# Side-chain swaps in a minibinder against a JAB domain protein

Target, a JAB domain-containing protein from Hyphomicrobiales: MIVYPVGTSGQTLLFHAKVIGWFERHQQLRWWQREAGGQLFARFEGDVIHVVEATGPRRTDRRGRSSYEPDRRAEQREIDERFPLGLHFIGDWHTHPEDHPIPSYLDLRSTAEGVRRSHHVLNAFVMAIVGRVSLPSGLLISLHDGVTQHDLRPAPPAFGNPPDRG

Starting minibinder: MATLEELREKMKKILEKAEKSDGSAEEAEELFEEAKKLSEDFKKAYEKAKKDGDKERMRAVRELARDFYFEAYEITGYKQYLMIYF

The site combined hydrophobic target residues, including Phe44, Phe83 and Leu122, with polar ones such as Gln11 and Asp47. The 86-residue binder met it with its second and third helices and a C-terminal loop, or tail. All structures and all effects on binding were computed, not measured. Each mutant was built on, and compared with, the best design so far, called the incumbent.

## 1. S39T/Y85N

Binder Ser39, in helix 2, hydrogen-bonded to the backbone of target Leu122. In the tail, Tyr85 lay against target Asn123 and bonded through its backbone to Gln11. Predicted affinity worsened, and the starting design remained the incumbent. No reliable pose emerged. Threonine keeps a hydroxyl but adds branching, while asparagine gives up an aromatic surface; either could have been responsible.

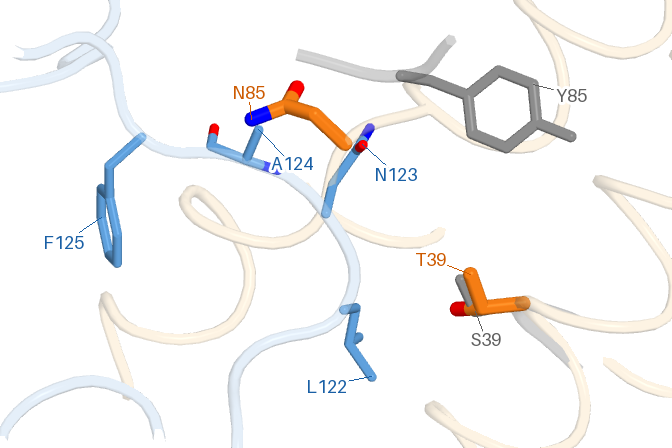
S39T/Y85N overlaid on the earlier pose near target Leu122 and Asn123, with old side chains gray, new ones orange and target residues blue. Dashes in these pictures mark polar contacts in a single prediction; some don't hold up in repeat predictions, and the text doesn't count them.

## 2. Y46R/R62Y

Binder Tyr46 (helix 2) and Arg62 (helix 3) both hydrogen-bonded to the backbone of target Ser9. Arg62 also rested on target Gln11 and formed a salt bridge with Asp47. With these swaps, the complex was expected to be less stable. Its arrangement was uncertain, but tyrosine cannot form that salt bridge, and an arginine on another helix may have been poorly placed to take over.

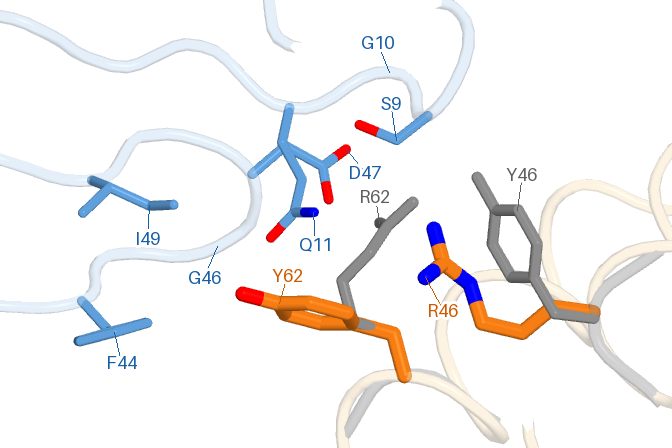
Y46R/R62Y overlaid on the earlier pose beside target Ser9, Gln11 and Asp47.

## 3. F68W/Y85F

Binder Phe68, in helix 3, only grazed target Leu122, while Tyr85 contacted target Gln11 and Asn123. For binding, the pair was predicted to be roughly neutral, and it was not kept. Trp68 found no lasting partner. Phe85 retained the backbone bond to target Gln11, and binder Ile84 reached target Leu143. The tyrosine hydroxyl appeared dispensable.

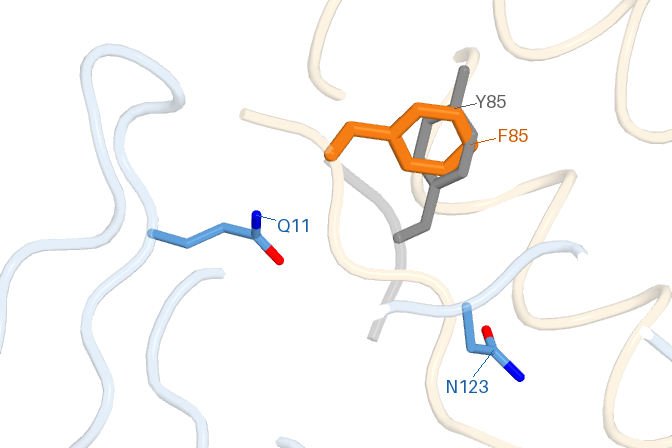
Y85F with target Gln11 and Asn123.

## 4. R62Q/L82V

Binder Arg62 paired with target Asp47, and Leu82, in the tail, leaned on target Phe83. Modelled affinity fell, and the mutant could not be placed with confidence. Glutamine can hydrogen-bond but lacks arginine's charge, and valine has less reach than leucine, so both contacts may have suffered.

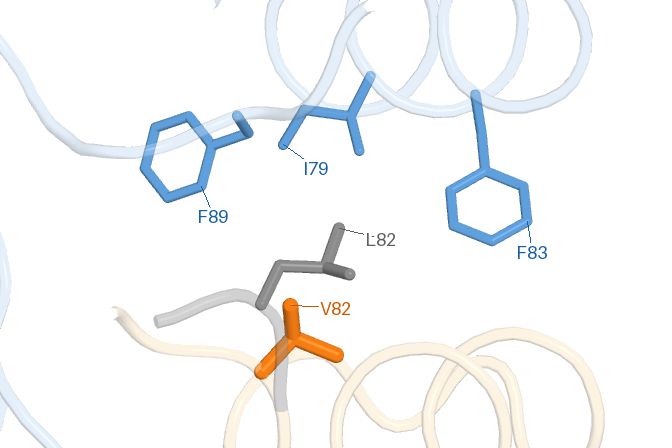
L82V overlaid on the earlier pose near target Ile79, Phe83 and Phe89.

## 5. Y85F/F86I

Binder Tyr85 adjoined target Gln11 and Asn123, and the terminal Phe86 sat against target Val6, Ala124 and Leu143. The complex was predicted to become more stable, making this mutant the incumbent.

Phe85 kept the backbone bond and now met target Leu122, which binder Tyr69 released. Ile86 touched target Ala124, Leu143 and His150. The earlier neutral pair containing Y85F pointed toward F86I as the contributor, perhaps because a smaller hydrophobic group fitted better, but neither swap was tested alone.

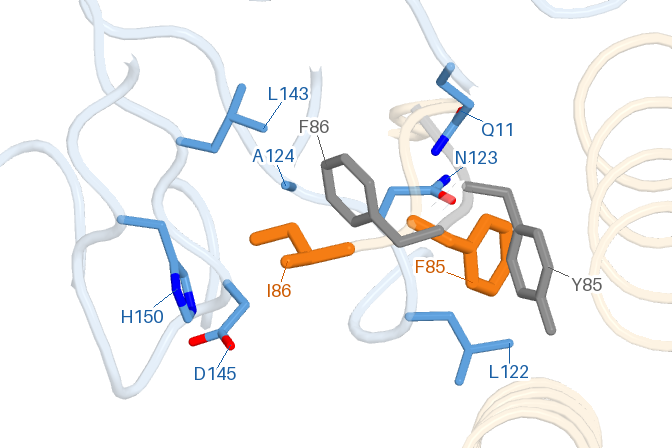
Y85F/F86I among target Gln11, Leu122, Ala124, Leu143 and His150.

## 6. K55I/K79P

Binder Lys55, in helix 3, brushed target Thr8. Lys79, in the tail, formed a salt bridge with target Glu75 and lay along Gln76 and Ile79. The swaps were computed to be highly detrimental to binding, and no dependable pose was found. Proline removes the charge and restricts the backbone, making it the likelier culprit.

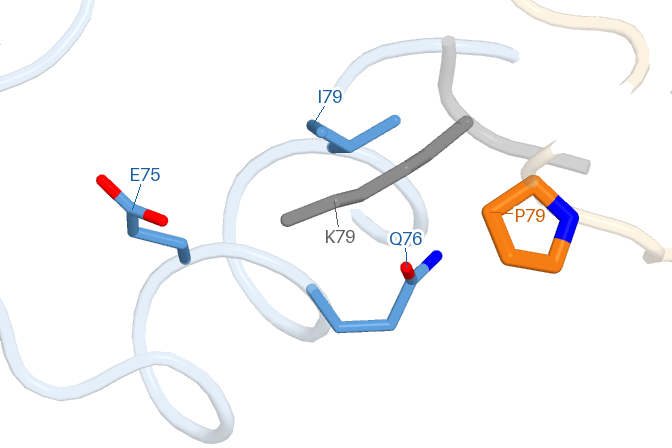
K79P overlaid on the earlier pose beside target Glu75, Gln76 and Ile79.

## 7. S39L/F85H

Binder Ser39 and Phe85 both touched target Leu122, and the backbone of Phe85 bonded to target Gln11. Predicted affinity declined, leaving no trustworthy pose. Leucine may have crowded a space suited to serine, or histidine, like asparagine before it, may have been too polar at position 85.

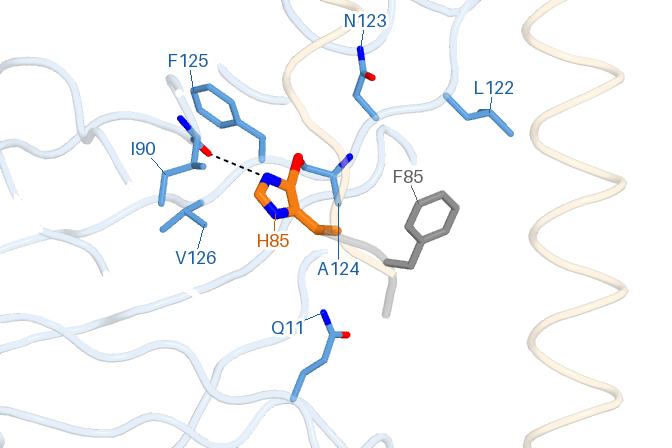
F85H near target Gln11, Leu122 and Asn123.

## 8. Y69F/M83G

Binder Tyr69, in helix 3, made only glancing contact with target Phe89, as did the tail's Met83 with target Gln11, Phe44 and Asn123. With both swaps, the complex was expected to be far more stable. This mutant became the incumbent, carrying Y85F/F86I forward.

The pose shifted. Gly83 formed a backbone-to-backbone hydrogen bond with target Phe89, and Phe69 settled against target Leu122 and Asn123. In helix 2, Glu29 bonded to target His120, while Ala35 and Lys36 took over from Ser39 on target Leu122. Binder Ile86 left target Leu143 and His150. Removing the methionine side chain plausibly let the tail approach the target strand, and losing the hydroxyl may have suited position 69 to a hydrophobic neighbor. Their separate contributions remained unknown.

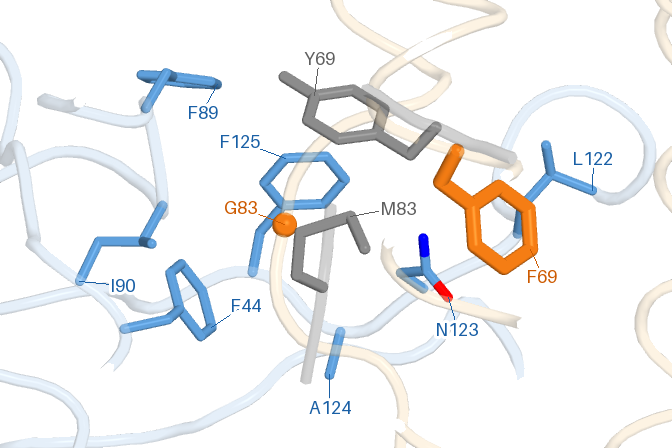
Y69F/M83G with target Phe89, Leu122 and Asn123.

## 9. F32E/K79F

Binder Phe32, in helix 2, rested on target His120, and Lys79 on target Ile79. For binding, the pair was predicted to be very damaging. In an altered pose, Glu32 hydrogen-bonded to target His119 and Phe79 merely skimmed His120. Helix 2 lost its hold on target His120 and Leu122, suggesting that a new polar bond was poor compensation for the original packing.

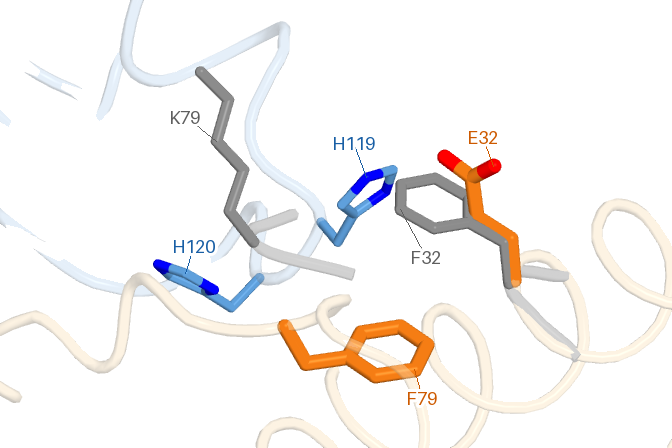
F32E/K79F near target His119 and His120, with the old binder overlaid on the new pose.

## 10. F70E/L82I

Binder Phe70, in helix 3, nestled among target Phe44, Phe83 and His88. Leu82 touched target Phe83 and Phe89, its backbone bonding to Asn123. Computed affinity dropped sharply. The binder moved, and Glu70 scarcely reached target His88. Ile82 kept the backbone bond but turned to target Phe44 and His88. A carboxylate was probably ill suited to this aromatic cluster, though the isoleucine may have shared the blame.

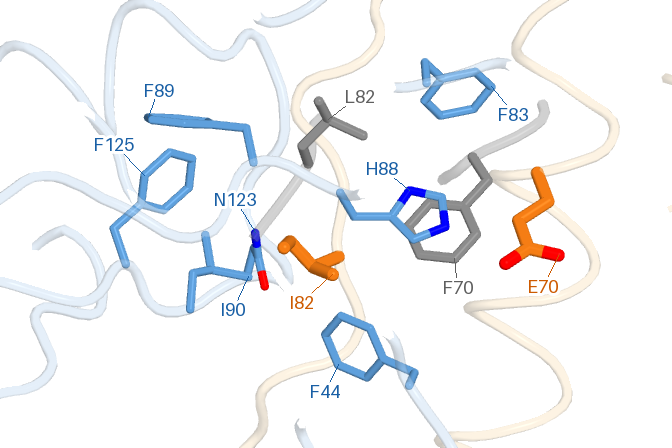
F70E/L82I among target Phe44, Phe83, His88 and Phe89.

## 11. G83P/I86P

Binder Gly83 bonded to the backbone of target Phe89, and Ile86 touched target Ala124. The doubly substituted tail was predicted to give a much less stable complex, with no well-defined pose. Proline lacks an amide hydrogen and stiffens the chain, both likely handicaps in a segment that bound through its backbone.

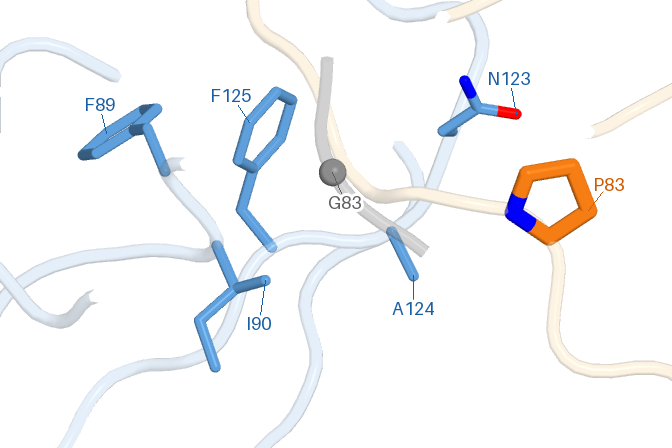
G83P/I86P is represented by G83P, overlaid on the earlier pose near target Phe89 and Ile90.

## 12. R62G/I86S

Binder Arg62 engaged target Ser9, Gln11 and Asp47, while Ile86 lay on target Ala124. The swaps were modelled as severely detrimental to binding. As with the other replacements of Arg62, no convincing pose resulted. Glycine removes the salt bridge and tends to weaken helices, and serine offers little hydrophobic surface, so either could have contributed.

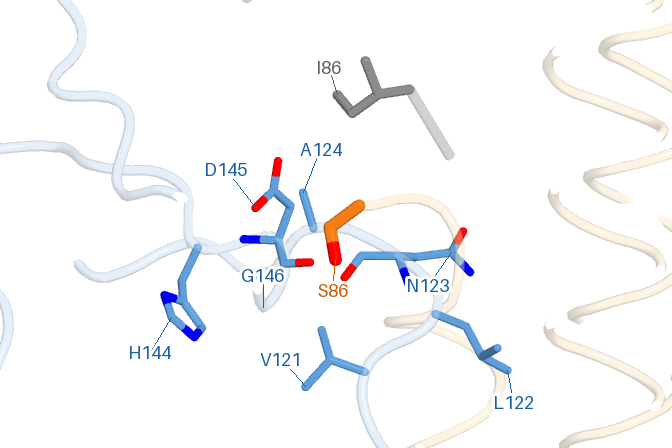
I86S overlaid on the earlier pose near target Leu122, Asn123 and Ala124.

## 13. K36L/I86V

Binder Lys36, in helix 2, lay against target Leu122, and Ile86 against target Ala124. Predicted affinity worsened. Leu36 only brushed target residues 117–121, while Val86 made a backbone bond with target Leu122. Binder Glu29 and Phe32 left target His120 for Arg117, where Glu29 formed a salt bridge. Despite the new bonds, this register of helix 2 seemed less favorable.

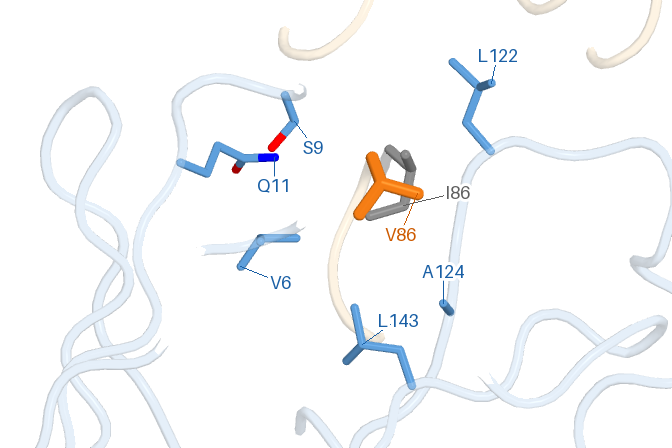
I86V near target Leu122, Ala124 and Leu143.

## 14. E74I/L82E

Binder Glu74, in helix 3, and Leu82 both contacted target Phe83, with Leu82 also meeting Phe89 and Asn123. The mutant complex was expected to be far less stable. The pose changed, and Ile74 had no consistent partner. Glu82 lay by target Phe44 and hydrogen-bonded to His88, but the cost of placing a charge among aromatic rings probably outweighed that bond.

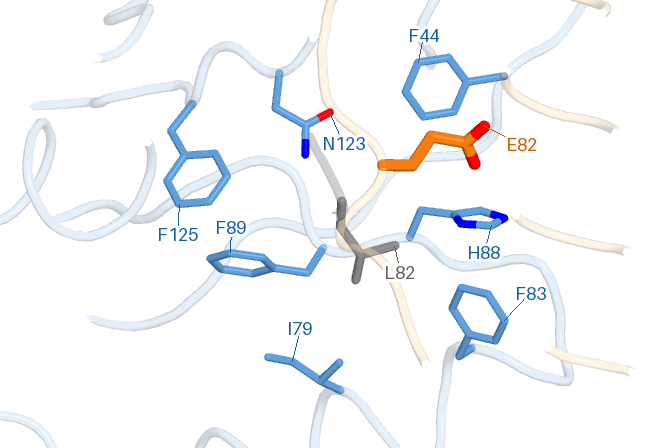
L82E among target Phe44, Phe83, His88 and Phe89.

## 15. F32Y/E33S

Binder Phe32 sat on target His120, and its neighbor Glu33 lightly touched target His119. For binding, the swaps were predicted to be detrimental. Tyr32 only skirted target residues 117–119, Ser33 made no persistent contact, and later residues of helix 2 took up target Val121 and Leu122. As with glutamate, added polarity at position 32 may have disfavored packing on target His120.

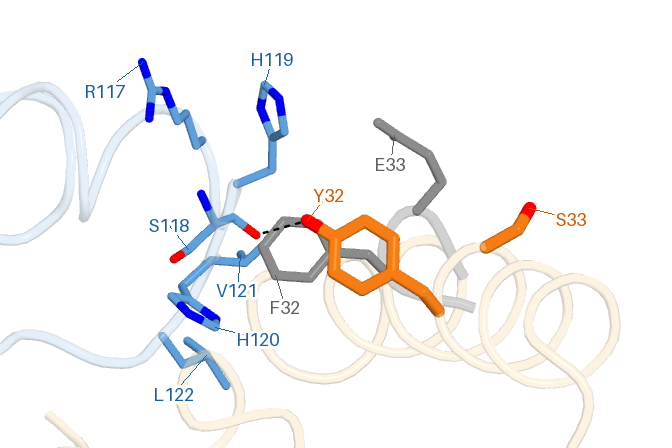
F32Y/E33S beside target residues Arg117 to Leu122.

## 16. R66Y/E74Q

Binder Arg66, in helix 3, lay across target Phe44 and hydrogen-bonded to Gln11 and the Gly46 backbone. Glu74 touched target Phe83. Modelled affinity decreased. Tyr66 met target Phe44 and His88 without those bonds, and Gln74 bonded to target Asp80. Binder Arg62 abandoned target Ser9, Gln11 and Asp47, although binder Lys50 picked up the salt bridge. The two arginines may therefore have worked as a unit.

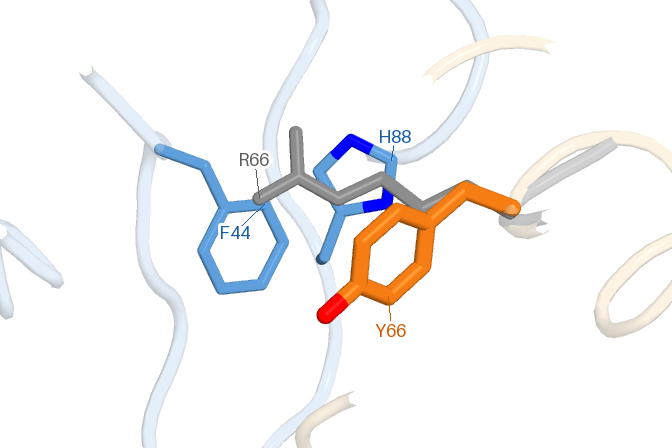
R66Y beside target Phe44 and His88, with the old binder overlaid on the new pose.

## 17. G83L/I86F

Binder Gly83 bonded to the backbone of target Phe89, and Ile86 adjoined target Ala124. With these swaps, the complex was predicted to be much less stable. Leu83 contacted target Leu122 and Phe125 but lacked the backbone bond, and Phe86 regained target Val6 and Leu143. Binder Glu29, Ala35 and Lys36 lost their contacts. Like methionine, leucine at position 83 probably held the tail away from the target strand.

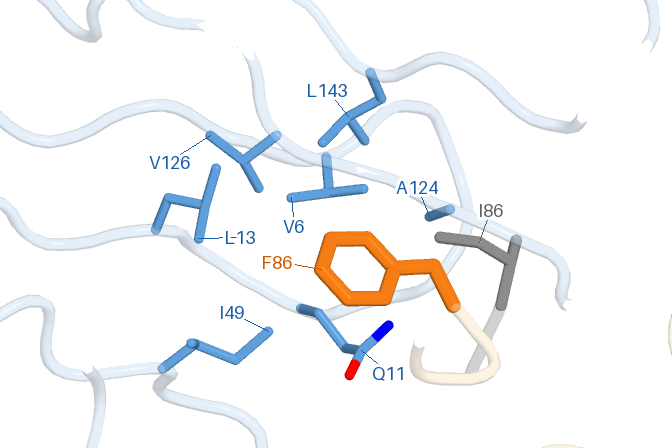
I86F near target Val6, Ala124 and Leu143.

## The final design

The best design was mutant 8, which differed from the start by Y69F/M83G/Y85F/F86I. It was predicted to bind far better, with a confidently modelled interface.

Final sequence: MATLEELREKMKKILEKAEKSDGSAEEAEELFEEAKKLSEDFKKAYEKAKKDGDKERMRAVRELARDFFFEAYEITGYKQYLGIFI

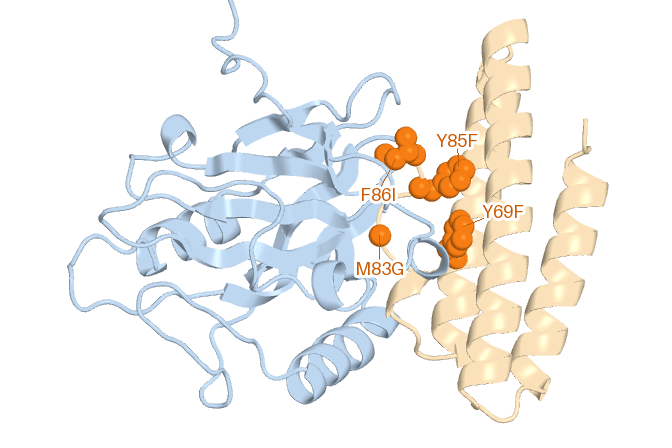
The whole final complex, with the target pale blue, the binder pale orange and the side chains that differ from the start as orange spheres.

## What the target wanted

Because swaps came in pairs, these preferences remained inferences. The predictions favored a tail lying close enough for backbone bonds to target Gln11, Phe89, Asn123 and Ala124. That meant glycine at binder position 83, leucine at 82, phenylalanine at 85 and isoleucine at 86. Binder Ile84, never varied, packed against target Phe44, Ile49 and Ile90.

On helix 3, they favored Arg62 and Arg66 facing the polar patch around target Gln11 and Asp47, Phe69 against target Leu122, and Phe70 in the aromatic cluster, flanked by Glu74 and the untested Tyr73. On helix 2, Glu29 and Phe32 held target His120, while Ala35 and Lys36 covered target Leu122.

The predictions argued against proline in the tail, bulk at binder position 83, acidic residues at 32, 70 or 82, polar replacements at 85, and loss of either arginine. Extra hydrophobic surface or a new hydrogen bond generally brought no predicted benefit when established contacts were displaced.